Q: What surface of the target does the binder cover?

A: A patch of helices, strands and loops, with aromatic, aliphatic and charged side chains, on an Oscillospiraceae protein annotated as large polyvalent protein associated domain-containing protein.

Q: Here is the target: MKFTPEQKEILCSMLEHRRFPVVRFELHREDDPKHWKIERNYIYMTAPADSDELVAARSEALCTLMEQGVIFIDYTIHTWVQGDYDVYYHSKLYENLCHTMLQQANSPQTEYDLPYMRKGYVSFTPVFLRRLPRQQDPYESQHAE

And the starting design, a 63-residue minibinder: QKSLLSLIFELFREFQDYYSLYLDDSNGDSSSRSFDRKFFHKKFRKLLRKLKKLYKKFKKKKK

Predicted starting complex, target first:
Amino acid sequence: MKFTPEQKEILCSMLEHRRFPVVRFELHREDDPKHWKIERNYIYMTAPADSDELVAARSEALCTLMEQGVIFIDYTIHTWVQGDYDVYYHSKLYENLCHTMLQQANSPQTEYDLPYMRKGYVSFTPVFLRRLPRQQDPYESQHAE
Amino acid sequence: QKSLLSLIFELFREFQDYYSLYLDDSNGDSSSRSFDRKFFHKKFRKLLRKLKKLYKKFKKKKK
Repeated sequence: MKFTPEQKEILCSMLEHRRFPVVRFELHREDDPKHWKIERNYIYMTAPADSDELVAARSEALCTLMEQGVIFIDYTIHTWVQGDYDVYYHSKLYENLCHTMLQQANSPQTEYDLPYMRKGYVSFTPVFLRRLPRQQDPYESQHAE
Repeated sequence: QKSLLSLIFELFREFQDYYSLYLDDSNGDSSSRSFDRKFFHKKFRKLLRKLKKLYKKFKKKKK
């Protein structure tokens, strides 16, 4: 299976850290908890200054890996490691989400009035973990001589 | 000196945490006492008004 540079980065991060934080940006209507929409999904950042092009490429890589059954994202978490989401709160992308909300909230046709950052963690699927072991060992084929 | 924009974002971060608790509480009422949604909405509208004022100041200083 061929992996793009961004897919390789995600897989390497998963092997090193076991899971890592990702977010989904949402817009909500505070007085109606069923009225919300996804503004931007599958956001993975490592620095606040990460470019929009890099983040978009990572989002596409996350989508492809999820479609292939390699990873999943748990957006139903109730607890997280303190500081894991600081990069997202300090990002230009989050600033843009807040600007989008404030512009809509000042409109006579206000649909959304609350920005929301849905926290999640990326993990390997159990099926893929079972397939992961020593097949990446470069010395196994050499020892078969 | 914190920028006005930085202050706006800190207020949104703080409010998001309260909003998350509000969503969890409205789904998990185990007592006969009802959650006071009007009190929560009043606090939210007050916060949003403050944020809108700060945002307008930010737009005015943008040249």

Where does the evidence come from?

A: Every structure and every effect on binding is computed, not measured. Each trial makes one mutation in the working design, the best binder so far.

Q: What's the verdict on asparagine in place of Gln16, in the first helix?

A: Favourable: predicted binding improves, and the mutation is kept. The starting design has no reliably modelled position, so old contacts are unknown. Asn16 lies against the target's Tyr89, Tyr116 and Met117, hydrogen bonding to Tyr89 and the Met117 backbone. Its shorter amide may fit this spot better.

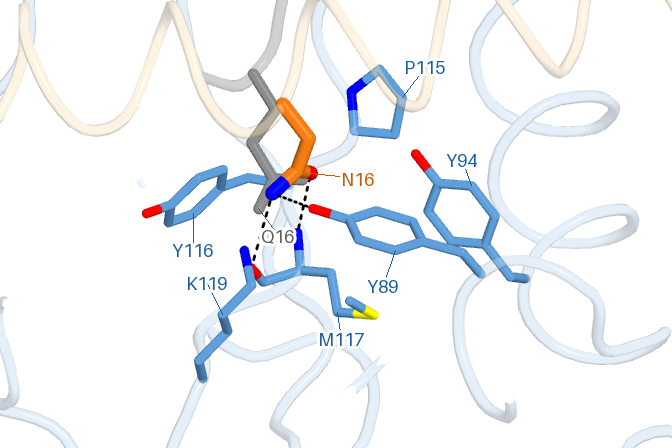
Asparagine in place of Gln16 near Tyr89, Tyr116 and Met117, with the old side chain gray, the new orange and target residues blue. Here and below, any dashes link polar atoms that lie close in one sampled model; the description keeps to bonds found in a majority of the models.

Q: Where does leucine in place of Phe15 land relative to the working design?

A: On par in the prediction, so Phe15 stays. Both hydrophobic side chains rest against the target's Leu114, suggesting the ring is dispensable.

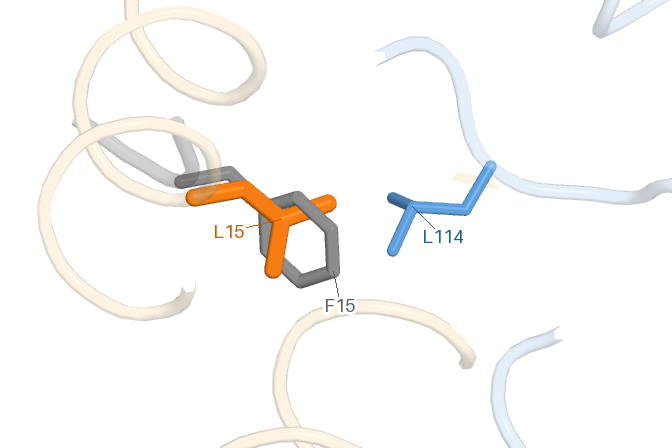
Leucine in place of Phe15, beside the target's Leu114.

Q: Does glutamate in place of Asp17 cost affinity?

A: No, predicted affinity is preserved. Either acid hydrogen bonds to the target's Tyr89 and forms a salt bridge with its Lys119. Glutamate's extra contact with Tyr89 brings no clear benefit, and Asp17 remains.

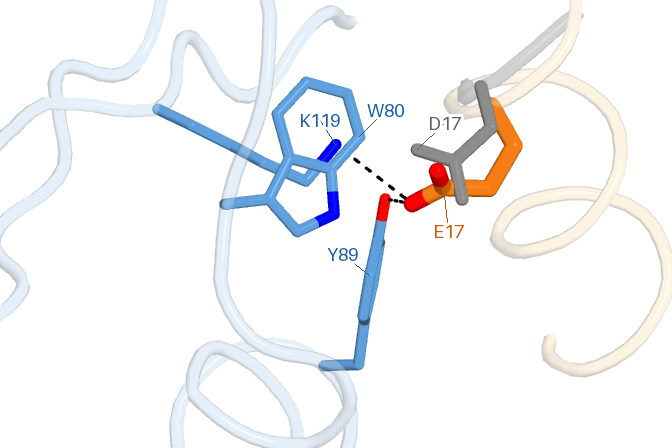
Glutamate in place of Asp17, near the target's Tyr89 and Lys119.

Q: Is binding enhanced by valine in place of Ser26?

A: Yes, greatly, in the prediction, and Val26 joins the working design. Both residues touch the target's Pro33, but valine's nonpolar branches probably suit that ring better than a hydroxyl. Elsewhere, the binder's Asp29, Phe40 and Phe44 gain contacts while its Arg45 loses one, so the benefit may not be purely local.

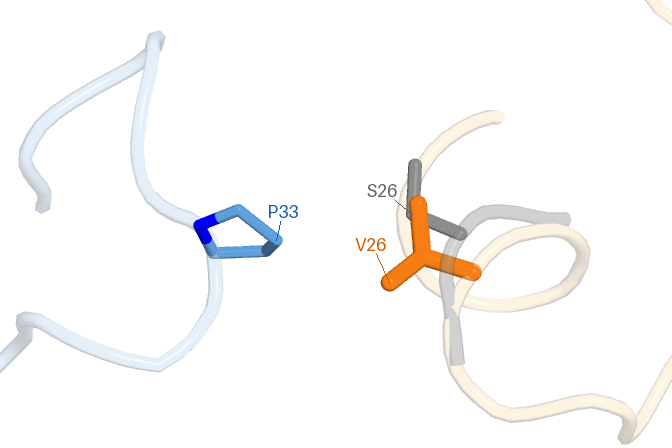
Valine in place of Ser26, beside the target's Pro33.

Q: How about valine in place of Arg13, also in the first helix?

A: Unfavourable, with weaker predicted binding. Arginine lies along the target's Tyr89 and His90 and hydrogen bonds to the Tyr89 backbone. Valine, short and nonpolar, retains only a contact with Tyr89.

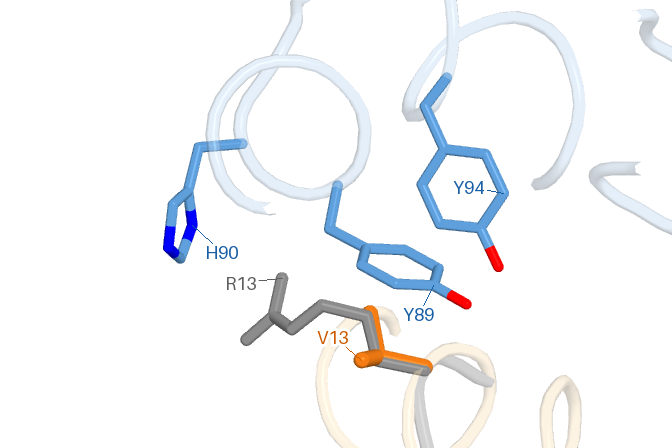
Valine in place of Arg13, near the target's Tyr89 and His90.

Q: In the second helix, where does asparagine in place of Lys52 land?

A: Level with the working design, as computed. Lysine touches the target's Ala105 and hydrogen bonds to its backbone, whereas asparagine only grazes Leu102, Ala105 and Asn106. That bond appears to matter little.

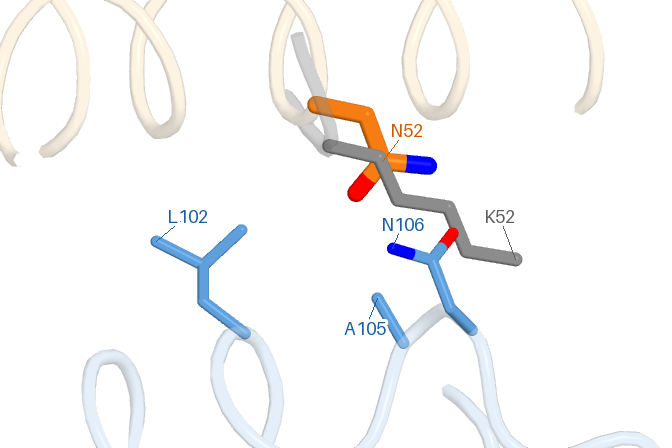
Asparagine in place of Lys52, near the target's Leu102, Ala105 and Asn106.

Q: Is affinity lost with glutamine in place of Lys52?

A: No, modelled affinity holds. Glutamine trades the contacts with the target's Ala105 for a hydrogen bond to its Asn106. The position seems tolerant of different polar residues, and Lys52 stays.

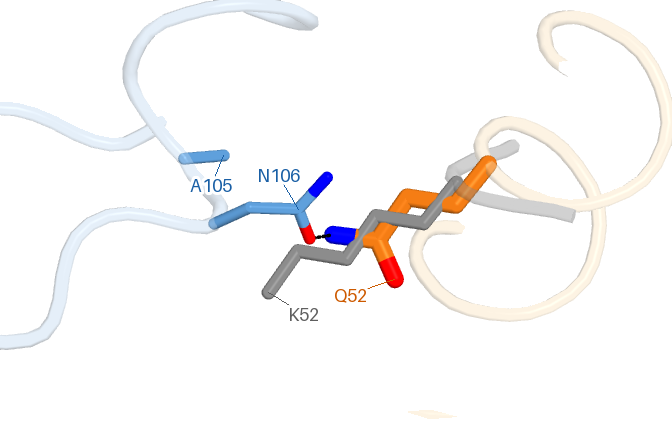
Glutamine in place of Lys52, near the target's Ala105 and Asn106.

Q: Does tyrosine in place of Arg13 enhance binding?

A: No, predicted binding is diminished. Tyrosine still touches the target's Tyr89 and finds a hydrogen bond to Asp86, but gives up His90 and the Tyr89 backbone bond. The binder's Asp17 also loses its bond to Tyr89.

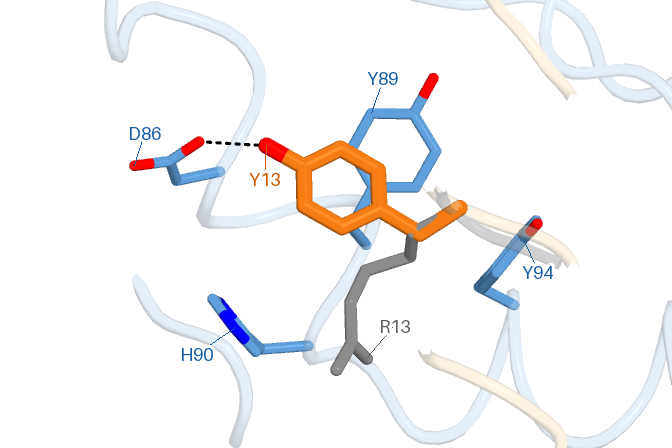
Tyrosine in place of Arg13, near the target's Asp86, Tyr89 and His90.

Q: What's the verdict on serine in place of Tyr19?

A: Neutral: predicted binding is unchanged, and Tyr19 stays. Tyrosine spans the target's His28, Leu114 and Tyr116, hydrogen bonding to His28, while serine reaches only Tyr116. The binder's Tyr22 gains a bond to the target's Glu30 backbone, but other contacts vanish, so the tie is hard to explain.

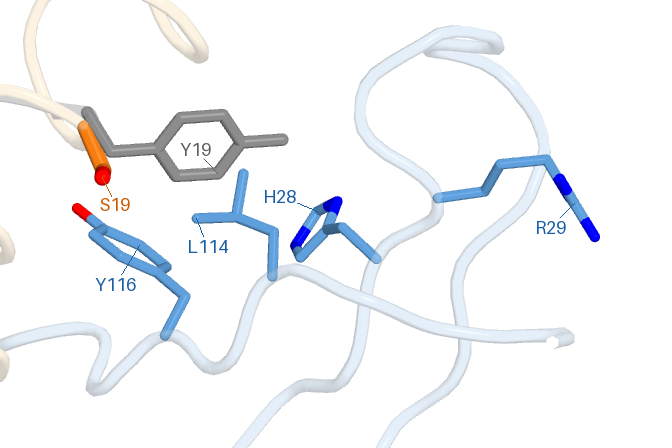
Serine in place of Tyr19, near the target's His28, Leu114 and Tyr116.

Q: Where does methionine in place of Leu23 land?

A: Below the working design in predicted binding. Leucine nestles against the target's His28 and Tyr116, but methionine keeps only His28. A branched side chain may fill the space between those rings better.

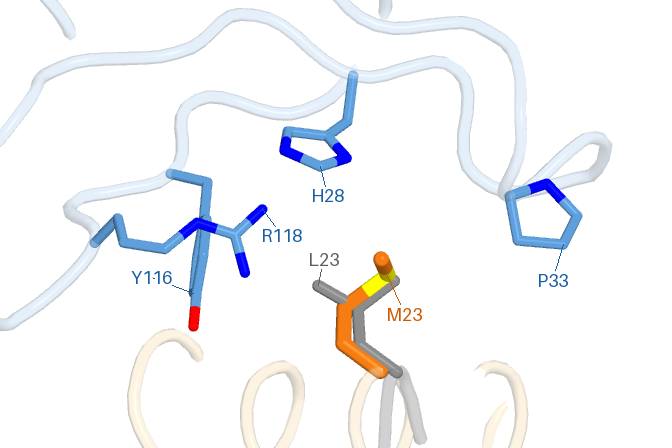
Methionine in place of Leu23, near the target's His28 and Tyr116.

Q: Does glutamate in place of His41, in the second helix, lose affinity?

A: Yes, affinity is predicted to fall. Histidine hydrogen bonds to the target's Glu30, whereas glutamate makes no lasting contact, plausibly because like charges repel. The binder's Phe44 loses contacts too, although its Arg45 gains a salt bridge to that glutamate on the target.

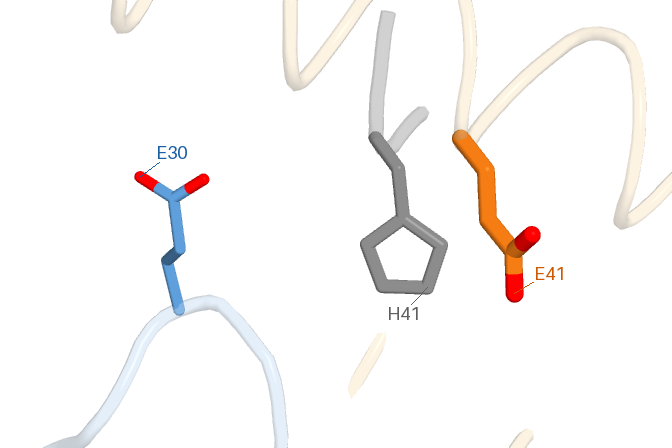
Glutamate in place of His41, near the target's Glu30.

Q: Is binding enhanced by tryptophan in place of Arg13?

A: No, it weakens in the model. Tryptophan keeps arginine's contacts with the target's Tyr89 and His90, backbone bond included, and adds Tyr94. Lost contacts therefore cannot explain all three replacements here. Arginine's charge or flexibility may be what counts.

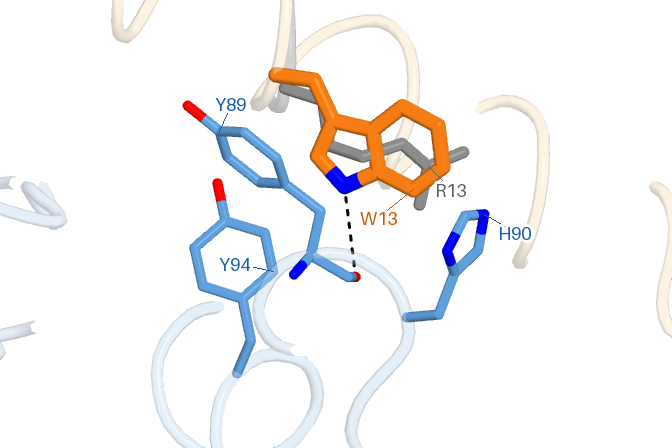
Tryptophan in place of Arg13, near the target's Tyr89, His90 and Tyr94.

Q: What's the verdict on isoleucine in place of Leu51, in the second helix?

A: Favourable: computed binding improves, and Ile51 is carried forward. Leucine only skims the target's Leu102, while isoleucine settles against it, probably a better hydrophobic fit. The binder's Leu23 and Asp24 also reach the target's Pro33 and His78, and its Arg45 takes over from Phe40 and His41 at the target's Glu30.

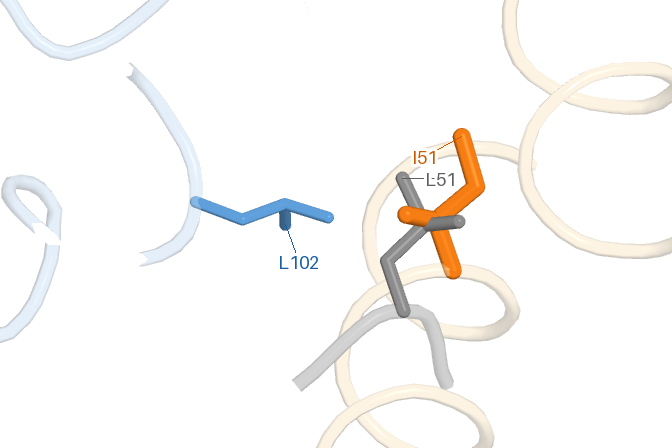
Isoleucine in place of Leu51, beside the target's Leu102.

Q: Where does glutamine in place of Lys59 land?

A: On par, by prediction, so Lys59 stays. Both merely brush the target's Asn106, leaving little to gain or lose.

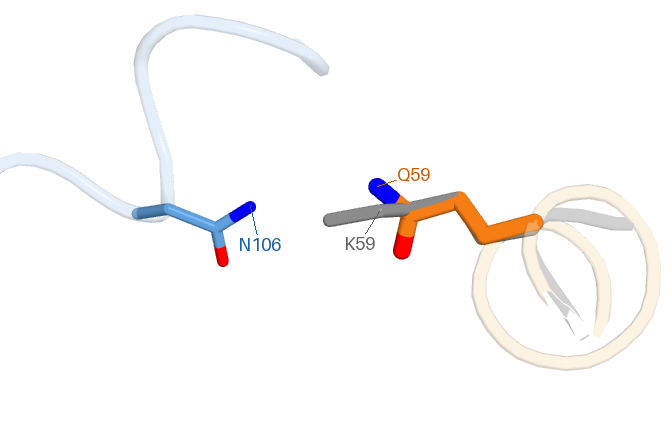
Glutamine in place of Lys59, near the target's Asn106.

Q: Does tryptophan in place of Phe15 cost affinity?

A: Yes, predicted affinity drops. The contact with the target's Leu114 survives, but the binder's Leu23 loses the target's Pro33, and its Arg45 and Leu48 lose their links to Glu30, while other contacts form. Since leucine is tolerated here, tryptophan's bulk may be shifting the binder.

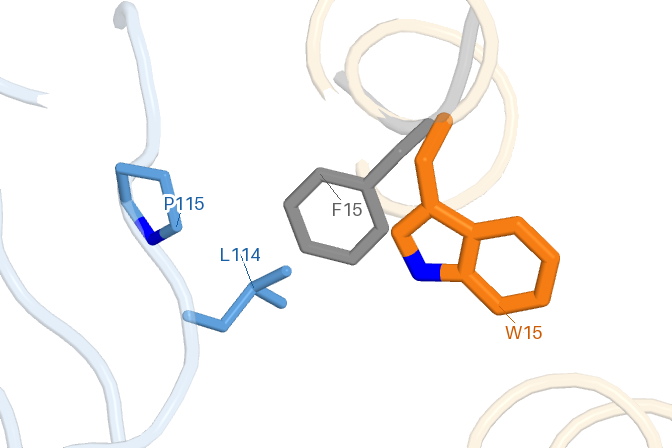
Tryptophan in place of Phe15, near the target's Leu114 and Pro115.

Q: Is binding enhanced by tyrosine in place of Phe58?

A: No, it is essentially unaltered in the model, and Phe58 stays. Either ring has only marginal contact with the target's His99. The binder's Tyr55 loses its hydrogen bond to that histidine at no evident cost.

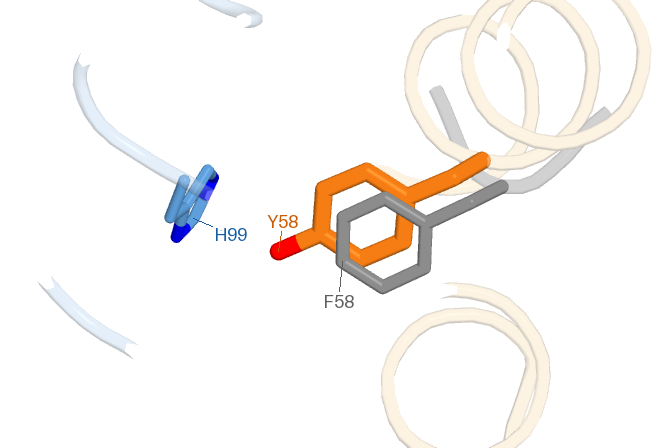
Tyrosine in place of Phe58, near the target's His99.

Q: What's the verdict on glutamine in place of Ile8, in the first helix?

A: Unfavourable, with much weaker predicted binding. Isoleucine only grazes the target's Leu102, and glutamine hydrogen bonds to its His99. However, the binder's Phe9 and Phe12 lose the target's Cys98 and Pro115 respectively, and Arg13 swaps its backbone bond for a salt bridge with the target's Asp86. A polar group here may unsettle the neighbouring hydrophobic contacts.

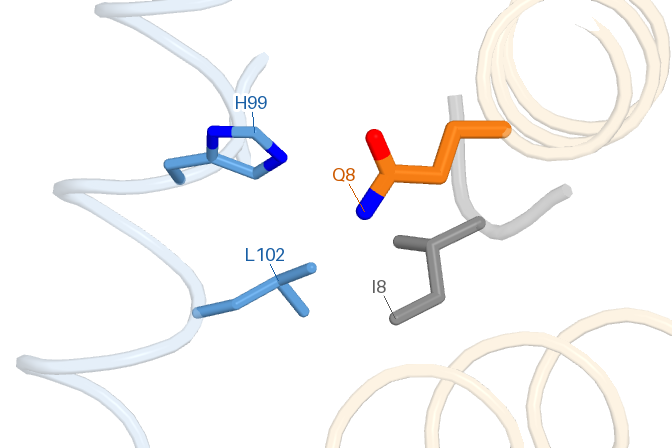
Glutamine in place of Ile8, near the target's His99 and Leu102.

Q: Where does glycine in place of Asp29, in the binder's loop, land?

A: Level in predicted binding, so Asp29 stays. Its faint contact with the target's His78 disappears, as does the bond from the binder's Tyr55 to the target's His99. Neither seems essential.

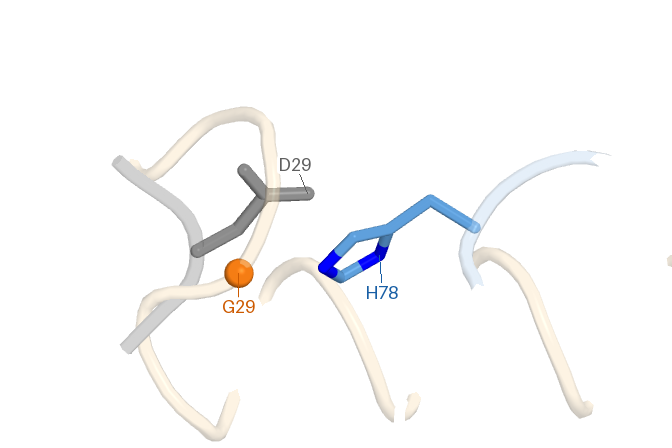
Glycine in place of Asp29, near the target's His78.

Q: Is affinity lost with tyrosine in place of Phe12?

A: No, it is expected to hold, and Phe12 stays. Both rings sit against the target's Cys98, Leu102 and Pro115, and the binder's backbone bond to the target's Tyr94 persists. The hydroxyl adds no new bond.

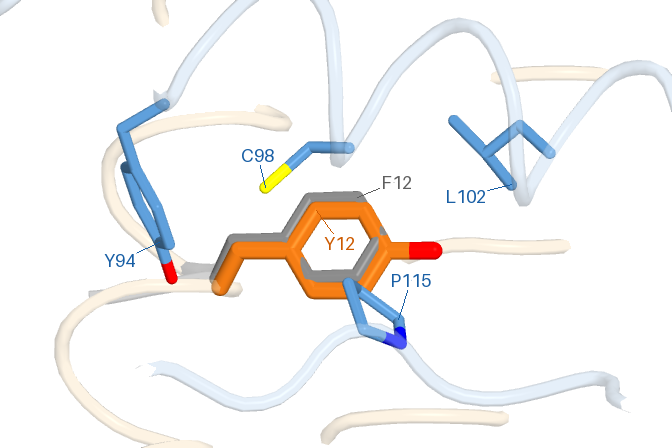
Tyrosine in place of Phe12, among the target's Tyr94, Cys98, Leu102 and Pro115.

Q: Which design is best overall?

A: The one carrying Asn16, Val26 and Ile51. It is predicted to bind far better than the start, with a confidently modelled interface.

Its sequence is: QKSLLSLIFELFREFNDYYSLYLDDVNGDSSSRSFDRKFFHKKFRKLLRKIKKLYKKFKKKKK

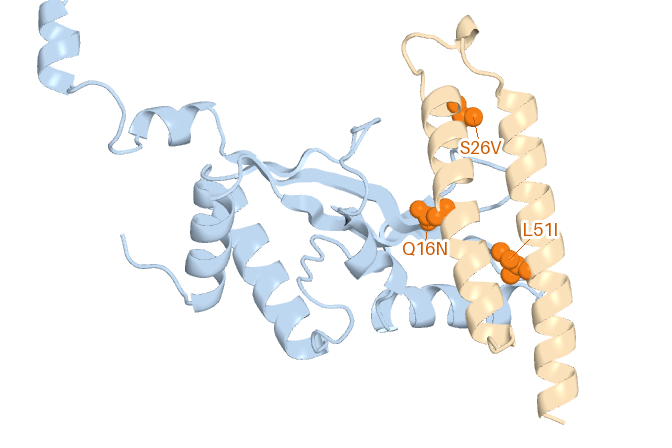
The final complex, with the target pale blue, the binder pale orange and the mutated side chains as orange spheres.

Q: What does this target want from a binder?

A: The predictions favour a first helix that combines hydrophobic and polar contacts. Phe9 and an aromatic ring at position 12 cover the target's helix around Cys98. Arg13, Asn16 and an acid at 17 surround the target's Tyr89, with the acid also pairing with its Lys119. Phenylalanine or leucine at 15 meets the target's Leu114, Leu23 meets its His28 and Tyr116, and Val26 its Pro33.

From the second helix, they favour Ile51 against the target's Leu102, while Arg45 and Lys52 end up paired with its Glu30. Binder positions 19, 29, 52, 58 and 59 tolerate the mutations tried. The changes to avoid are glutamine at 8 above all, then valine or the aromatics tried at 13, tryptophan at 15, methionine at 23 and an acid at 41, facing the target's Glu30.